A proline in a loop of the target, a Bet v I/Major latex protein domain-containing protein from Caryophyllales, sits against a cluster of side chains from the third helix of a 76-residue minibinder. The site extends from this loop onto a neighboring helical surface.

Target sequence: MATTTSTQEVECATAPARLFKALCLDNHNLFPKVLPDRFKSIELVEGDCNAVGSVRKICFPEGHHYKYAKHRIDGLDEANFYCKYTTIEGDVLNGKYESVVHEIKIVASGTGSVCKLTTHCKPVAGAAPNEEGVKVGREKLKEMTKIVDEYLVANPQAYA

Starting binder sequence: GLSPAEAEAVERAERGLAELERALERSSHPQRDRMLAVVRRAQERLEVMTPRHKYRYVENLVNFIIAYVRAQLRQQ

Co-folded model of the target and the binder:
Amino acid sequence: MATTTSTQEVECATAPARLFKALCLDNHNLFPKVLPDRFKSIELVEGDCNAVGSVRKICFPEGHHYKYAKHRIDGLDEANFYCKYTTIEGDVLNGKYESVVHEIKIVASGTGSVCKLTTHCKPVAGAAPNEEGVKVGREKLKEMTKIVDEYLVANPQAYA
Amino acid sequence: GLSPAEAEAVERAERGLAELERALERSSHPQRDRMLAVVRRAQERLEVMTPRHKYRYVENLVNFIIAYVRAQLRQQ
């Protein structure tokens, strides 16, 4: 029942401060706009916006494999461009995981950034490894990060 | 579905992406490869979306991508 950890680095053209605001602080407004096929809505359902312990509910579009998820912010360090959040409810957990924890760390790289994305999955007792699901999830996180970066490049005033 | 005006907006964006793909394939711009990847990703995502999702995506992102890439190519 070992926790599996997946880490990847995504190169982005946008500097860390703007990227962090878009990816971590304001994703509940941005993601449904630029990823409408992935997010119907993201709403704050508990706590204060961007406070540790606050919860965002993601509703997926009709026809999506999953119906909803809830993410709790467990850590937020704006000065160091770090965010940690846990999926505490959602269809992704059912029968598969006791917990899914994500970490985002953004560091400067030239005029842009490298975004380090880490996911920790703790399987339920007796669950077989889900290597294909981990790979698909990693690819989706990379694509989302790239799309957000593309939005920021094309909209230089956003989160300036 | 989409209203005729909304459908026209999507079609116009799709034509714009195709024109930019062709221009970028011939371009020597320093960011050519990155911009081409961006344009092609937008095309691929549009192909798998419902009409309503296409319109929202065009309105909120694709039109900005098109304007940005056009401006970049003009600076040469």
């Amino acid at each position: 029942m070992a926790t599996t950890t997946s880490t990847q680095e995504v190169e982005c053209a946008t500097a860390p401060a703007r990227l962090f605001k878009a990816l971590c602080l304001d994703n509940h407004n941005l993601f449904p706009k630029v990823l409408p096929d992935r997010f119907k809505s993201i709403e704050l359902v508990e706590g204060d916006c961007n406070a540790v312990g606050s919860v965002r509910k993601i509703c997926f579009p009709e026809g999506h494999h999953y119906k909803y998820a809830k993410h709790r912010i467990d850590g937020l360090d704006e000065a160091n461009f770090y965010c940690k959040y846990t999926t505490i409810e959602g269809d992704v957990l059912n029968g598969k995981y006791e917990s899914v924890v994500h970490e985002i760390k953004i560091v400067a790289s030239g005029t842009g950034s490298v975004c380090k994305l880490t996911t920790h999955c703790k399987p339920v007792a007796g669950a077989a490894p889900n290597e294909e699901g981990v790979k698909v999830g990693r690819e989706k996180l990379k694509e989302m990060t790239k799309i957000v970066d593309e939005y920021l490049v094309a909209n230089p005033q956003a989160y300036a | 579905g989409l209203s005729p005006a909304e459908a026209e907006a999507v079609e116009r964006a799709e034509r714009g992406l195709a024109e930019l793909e062709r221009a970028l394939e011939r371009s020597s711009h320093p960011q050519r490869d990155r911009m081409l990847a961006v344009v092609r990703r937008a095309q691929e995502r549009l192909e798998v979306m419902t009409p309503r999702h296409k319109y929202r995506y065009v309105e909120n992102l694709v039109n900005f991508i098109i304007a940005y890439v056009r401006a970049q190519l003009r600076q040469q």

All structures and changes in binding described here are computed predictions, not measurements. Each design is made from, and compared with, the best sequence so far, called the parent sequence.

## Design 1: H53F

H53F replaces a histidine in binder helix 3 that rests against target Pro36, Asp37 and Pro61. The replacement likely disfavors complex formation strongly. Phenylalanine reaches the same residues, but binder Tyr57 loses its contact with Pro36. A smaller, polar ring may fit better beside the acidic Asp37.

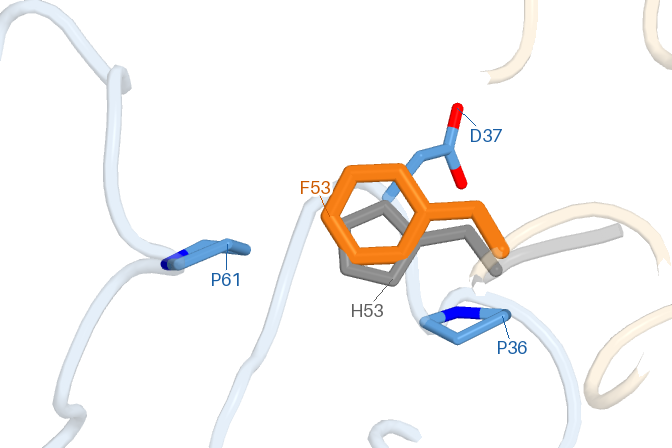
H53F with target Pro36, Asp37 and Pro61, showing the old side chain in gray, the new one in orange and target residues in blue. The close-ups each come from a single predicted structure, whose polar contacts are dashed; the text goes by what most predictions agree on, which may be fewer bonds.

## Design 2: R41Y/L61M

R41Y/L61M changes Arg41 in binder helix 2, which forms a salt bridge with target Glu150, and the loop residue Leu61, which lies against target Val34 and Tyr151. Against the target, the variant is predicted to perform far worse than the parent sequence. It cannot be placed reliably, so its contacts are unknown. Loss of the charge pair, a more flexible side chain at position 61, or both could be responsible.

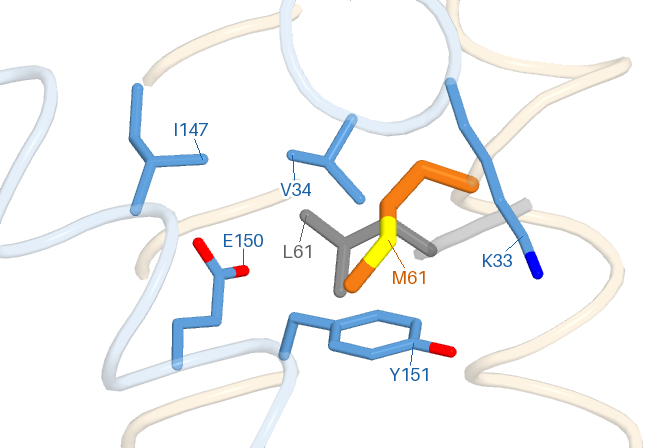
L61M with target Lys33, Val34, Ile147, Glu150 and Tyr151.

## Design 3: H53Y/Y57W

H53Y/Y57W enlarges two rings in binder helix 3. Both original residues touch target Pro36, and His53 also meets target Asp37 and Pro61. Computed binding is much weaker, and no dependable bound arrangement emerges. The larger rings may crowd the target loop. That would agree with H53F, although the two replacements cannot be judged separately.

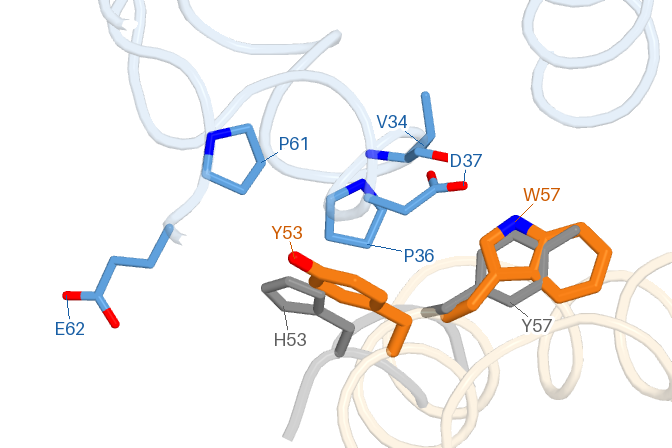
H53Y/Y57W with target Val34, Pro36, Asp37, Pro61 and Glu62.

## Design 4: N60A/Y68W

N60A/Y68W alters binder Asn60, which touches target Lys33 and hydrogen bonds to its backbone, and Tyr68 in helix 4, which covers target Val153 and Ala154. The variant shows a loss in predicted affinity. Ala60 contacts target Lys33 and Val34 without the hydrogen bond, while Trp68 keeps the partners of the tyrosine. Either the methyl group or the bulkier indole may fit less well.

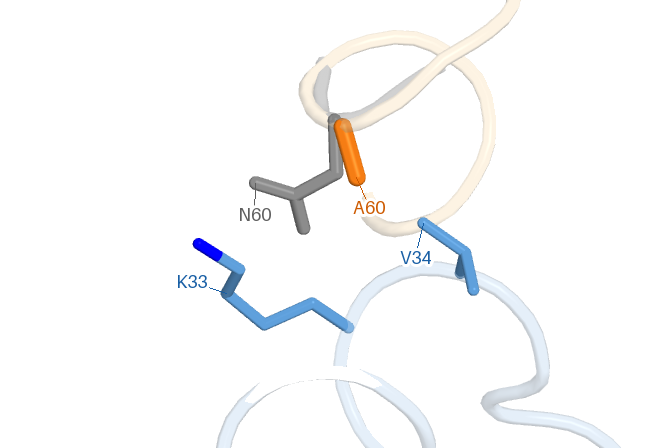
N60A with target Lys33 and Val34.

## Design 5: F64Y

F64Y adds a hydroxyl to a ring in binder helix 4 that leans on target Asn155. Carrying it, the binder is expected to bind about as well as the parent sequence, which is retained. Tyr64 still touches Asn155, and binder Arg41 now meets the similarly charged target Lys146. The hydroxyl gains no hydrogen bond to the target, which may be why it adds little.

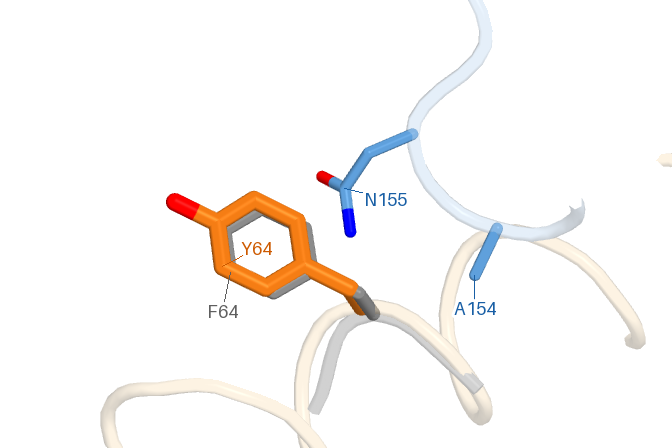
F64Y with target Ala154 and Asn155.

## Design 6: L61H/F64R

L61H/F64R puts polar residues where binder Leu61 contacts target Val34 and Tyr151 and binder Phe64 contacts target Asn155. The pair likely leaves complex formation essentially unaffected and is not kept. His61 preserves the contacts of the leucine, and Arg64 adds a hydrogen bond to Asn155. Elsewhere, binder Arg41 and Tyr57 reach target Lys146 and Val34, respectively, while binder Arg45 nears target Arg38. Added contact and repulsion between positive charges may offset each other.

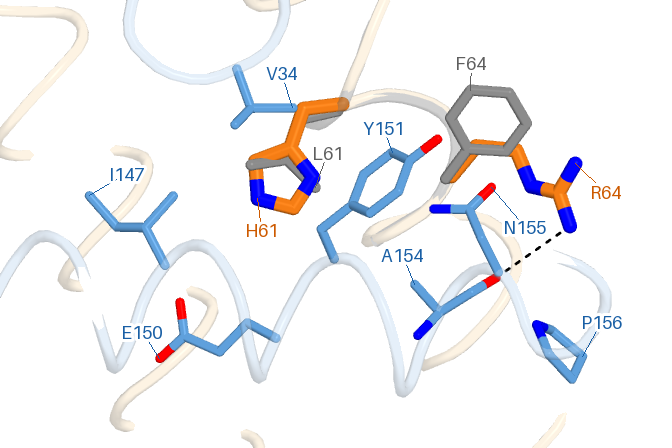
L61H/F64R with target residues including Val34, Tyr151 and Asn155.

## Design 7: R41A

R41A cuts the binder arginine that pairs with target Glu150 back to a methyl group. The variant is predicted to perform far worse than the parent sequence, and its position on the target is uncertain. Alanine offers neither the charge nor the reach of arginine, suggesting that contact with Glu150 is costly to lose when nothing replaces it.

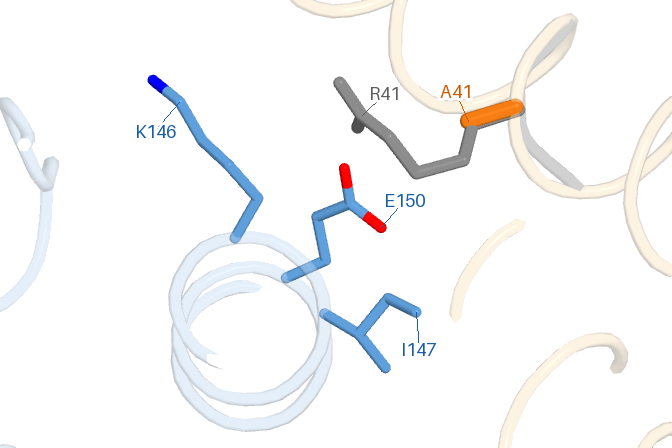
R41A laid onto the pose of the parent sequence, with target Lys146, Ile147 and Glu150.

## Design 8: N60G

N60G removes the side chain at the end of binder helix 3 that hydrogen bonds to the backbone of target Lys33. Computed binding is tighter, and this design becomes the parent sequence. Gly60 only grazes target Lys33, Val34 and Tyr151, so new contacts do not explain the gain. Glycine may relieve crowding or ease the turn into the loop carrying binder Leu61.

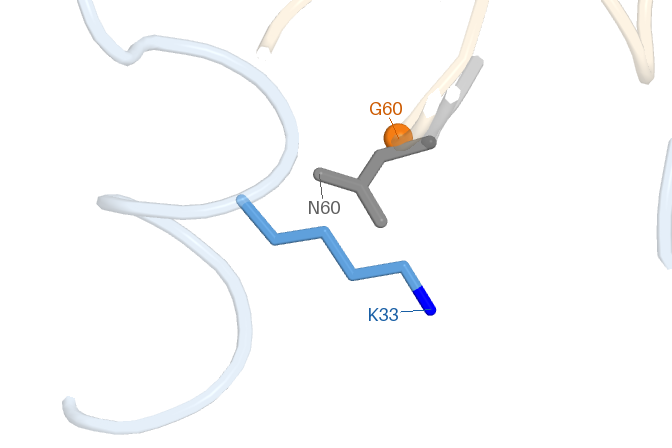
N60G with target Lys33.

## Design 9: R45I

R45I replaces an arginine in binder helix 2 that engages the target through a hydrogen bond to the Val34 backbone, a salt bridge with Asp37 and contact with Ile147. The variant shows a large loss in predicted affinity and yields no trustworthy model of the complex. A short, branched hydrocarbon can make neither polar interaction, so a link across the site is probably broken.

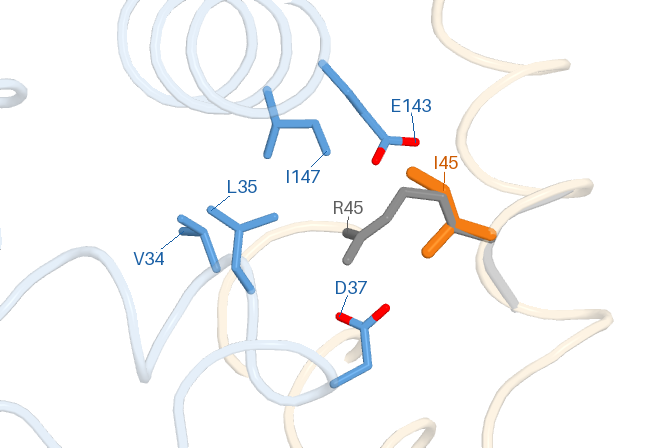
R45I laid onto the pose of the parent sequence, with target Val34, Leu35, Asp37, Glu143 and Ile147.

## Design 10: G1S/R52E

G1S/R52E changes the first residue of the binder and an arginine in helix 3, neither in steady contact with the target. With both replacements, the binder is expected to bind more strongly than the parent sequence, and both are carried forward. Ser1 and Glu52 also make no lasting contact, which leaves the gain unexplained. The charge reversal might stabilize the start of the helix or alter long-range electrostatics, but its effect is not isolated.

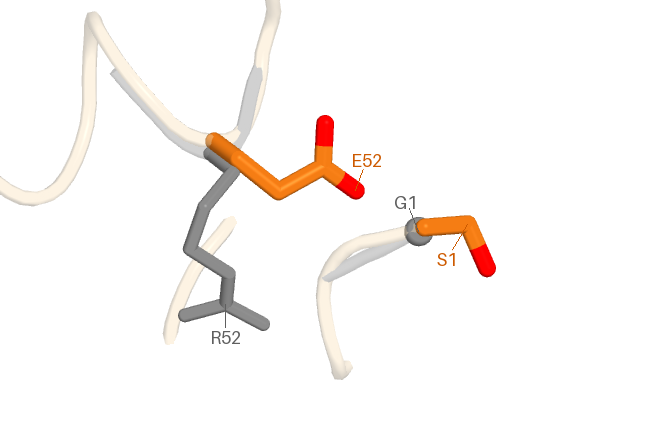
G1S/R52E, with no target residue near enough to be drawn.

## Design 11: G60A/L61F

G60A/L61F enlarges binder Gly60, which skims target Lys33, Val34 and Tyr151, and binder Leu61, which sits against the latter two. The pair likely disfavors complex formation strongly. Ala60 now presses on Lys33, and Phe61 adds target Ile147 and Glu150 to the partners of the leucine. Despite the wider contact, extra bulk at either position may keep the binder from seating properly.

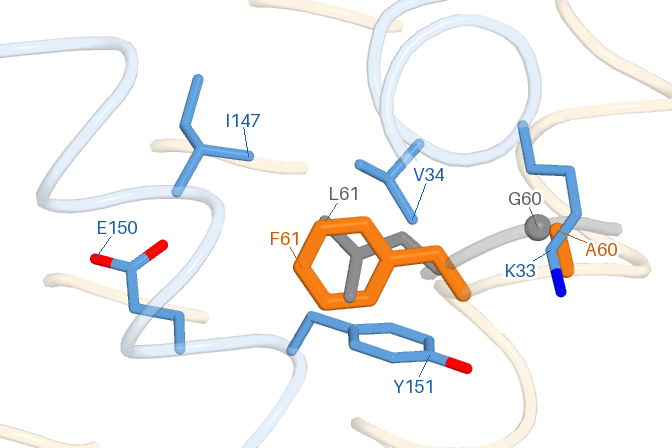
G60A/L61F with target Lys33, Val34, Ile147, Glu150 and Tyr151.

## Design 12: F64S

F64S exchanges the binder ring lying against target Asn155 for a small polar side chain. The variant is predicted to perform better than the parent sequence and takes its place. Ser64 hydrogen bonds to Asn155, and a compact hydroxyl plausibly suits this polar residue better than a phenyl ring. Arg64 also made such a bond, alongside L61H and without a gain, so small size may matter too.

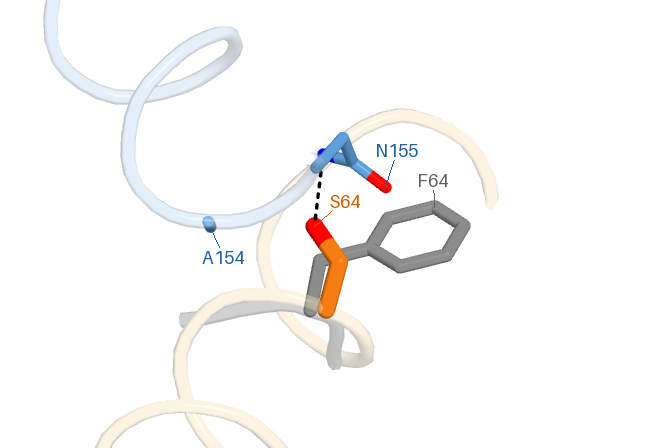
F64S with target Ala154 and Asn155.

## Design 13: S64T

S64T adds a methyl group to the binder serine that hydrogen bonds to target Asn155. Computed binding is weaker. Thr64 touches target Ala154 and no longer makes the hydrogen bond. Branching restricts how threonine sits in a helix, which may turn its hydroxyl away from Asn155.

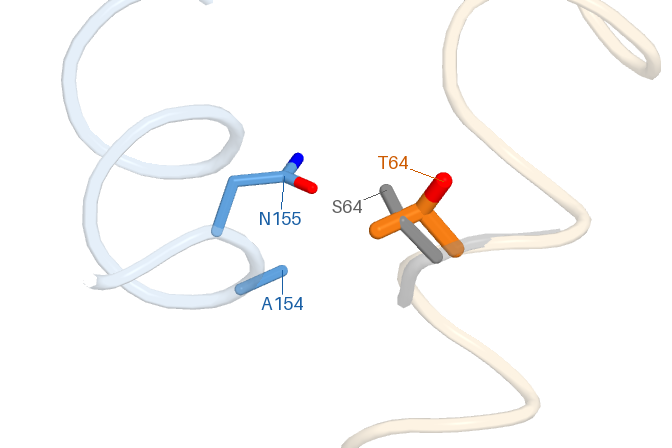
S64T with target Ala154 and Asn155.

## Design 14: H53I/L61E

H53I/L61E replaces binder His53, which meets target Pro36, Asp37 and Pro61, and binder Leu61, which meets target Val34 and Tyr151. Predicted affinity falls sharply. Ile53 no longer reaches target Pro61, while Glu61 keeps the neighbors of the leucine. The lost contact, the cost of holding a carboxylate against a largely nonpolar patch, or both may account for the drop.

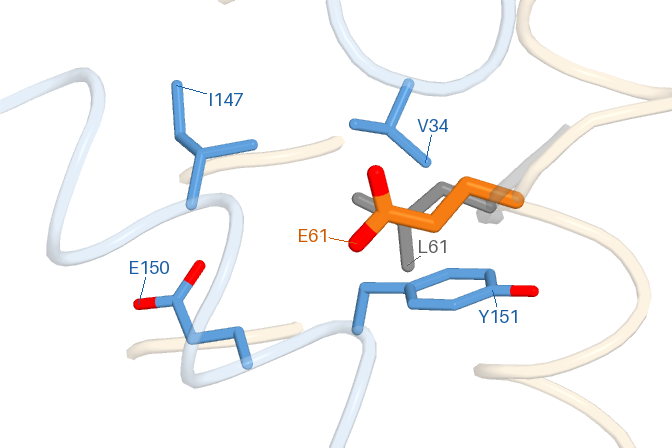
L61E with target Val34, Ile147, Glu150 and Tyr151.

## Design 15: R56N

R56N shortens and neutralizes a residue in binder helix 3 that touches target Pro36. The resulting binder is expected to bind much like the parent sequence, and the replacement is not adopted. Asn56 still contacts Pro36, suggesting that neither the length nor the charge of arginine is needed here.

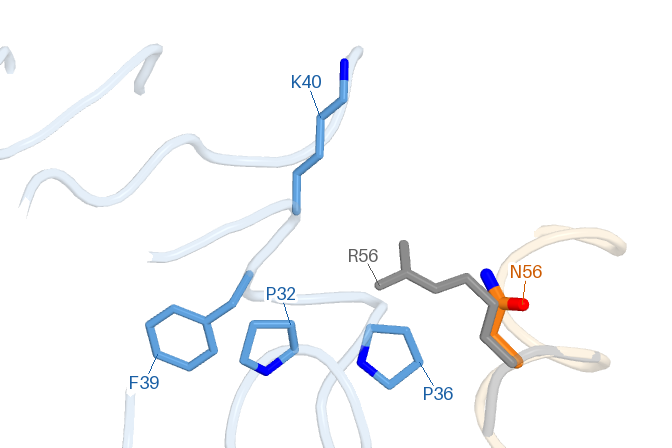
R56N with target Pro32, Pro36, Phe39 and Lys40.

## Design 16: R41N/I65Y

R41N/I65Y changes binder Arg41, which pairs with target Glu150 but also lies against the positive Lys146, and Ile65 in binder helix 4, which only brushes target Ala154. The pair likely leaves complex formation about the same and is not kept. Asn41 makes no steady contact, Tyr65 settles against Glu150 and Ala154, and binder Arg45 gains a salt bridge with target Glu143. Given the outcome of R41A, these new interactions may compensate for the missing arginine.

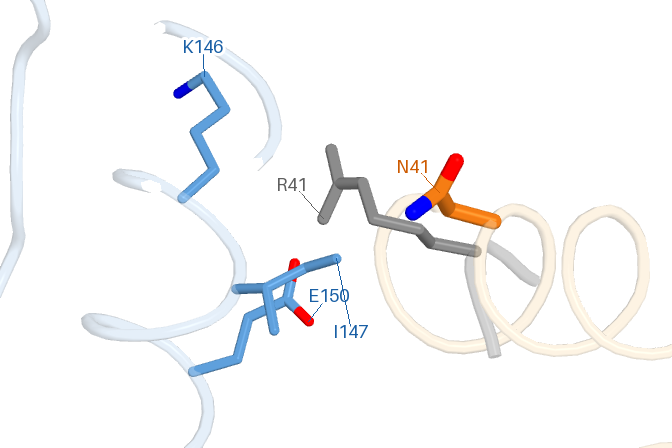
R41N with target Lys146, Ile147 and Glu150.

## Preferences of the target

The best design overall carries G1S/R52E/N60G/F64S. It is predicted to bind far better than the starting sequence, and its interface is modelled with confidence.

Final binder sequence: SLSPAEAEAVERAERGLAELERALERSSHPQRDRMLAVVRRAQERLEVMTPEHKYRYVEGLVNSIIAYVRAQLRQQ

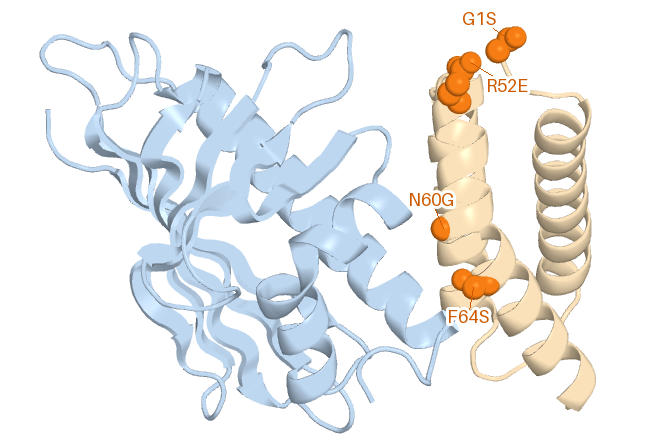
The whole final complex, with the target in pale blue, the binder in pale orange and side chains that differ from the start as orange spheres.

On binder helix 2, the predictions favor two arginines facing acidic target residues. Arg45 joins target Asp37, the Val34 backbone and Ile147, while Arg41 pairs with target Glu150. On helix 3, they favor His53 and Tyr57 against the target loop around Pro36, with either arginine or asparagine at position 56. Binder Val38, Met49 and Tyr68 complete the interface, though none is tested alone.

Around the turn into helix 4, the predictions favor modest size: glycine at binder position 60, leucine at 61 against target Val34 and Tyr151, and serine at 64 to hydrogen bond with target Asn155. Histidine at 61 is tolerated alongside Arg64. Away from the interface, binder Ser1 and Glu52 are favored as a pair.

The predictions argue against removing either helix 2 arginine without compensating contacts, and against phenylalanine at 53 or threonine at 64. Paired replacements also suggest, less directly, avoiding tyrosine or isoleucine at 53, alanine at 60, and a bulky or acidic residue at 61. At this site, predicted binding appears to depend more on how well a side chain fits than on how much of the target it touches.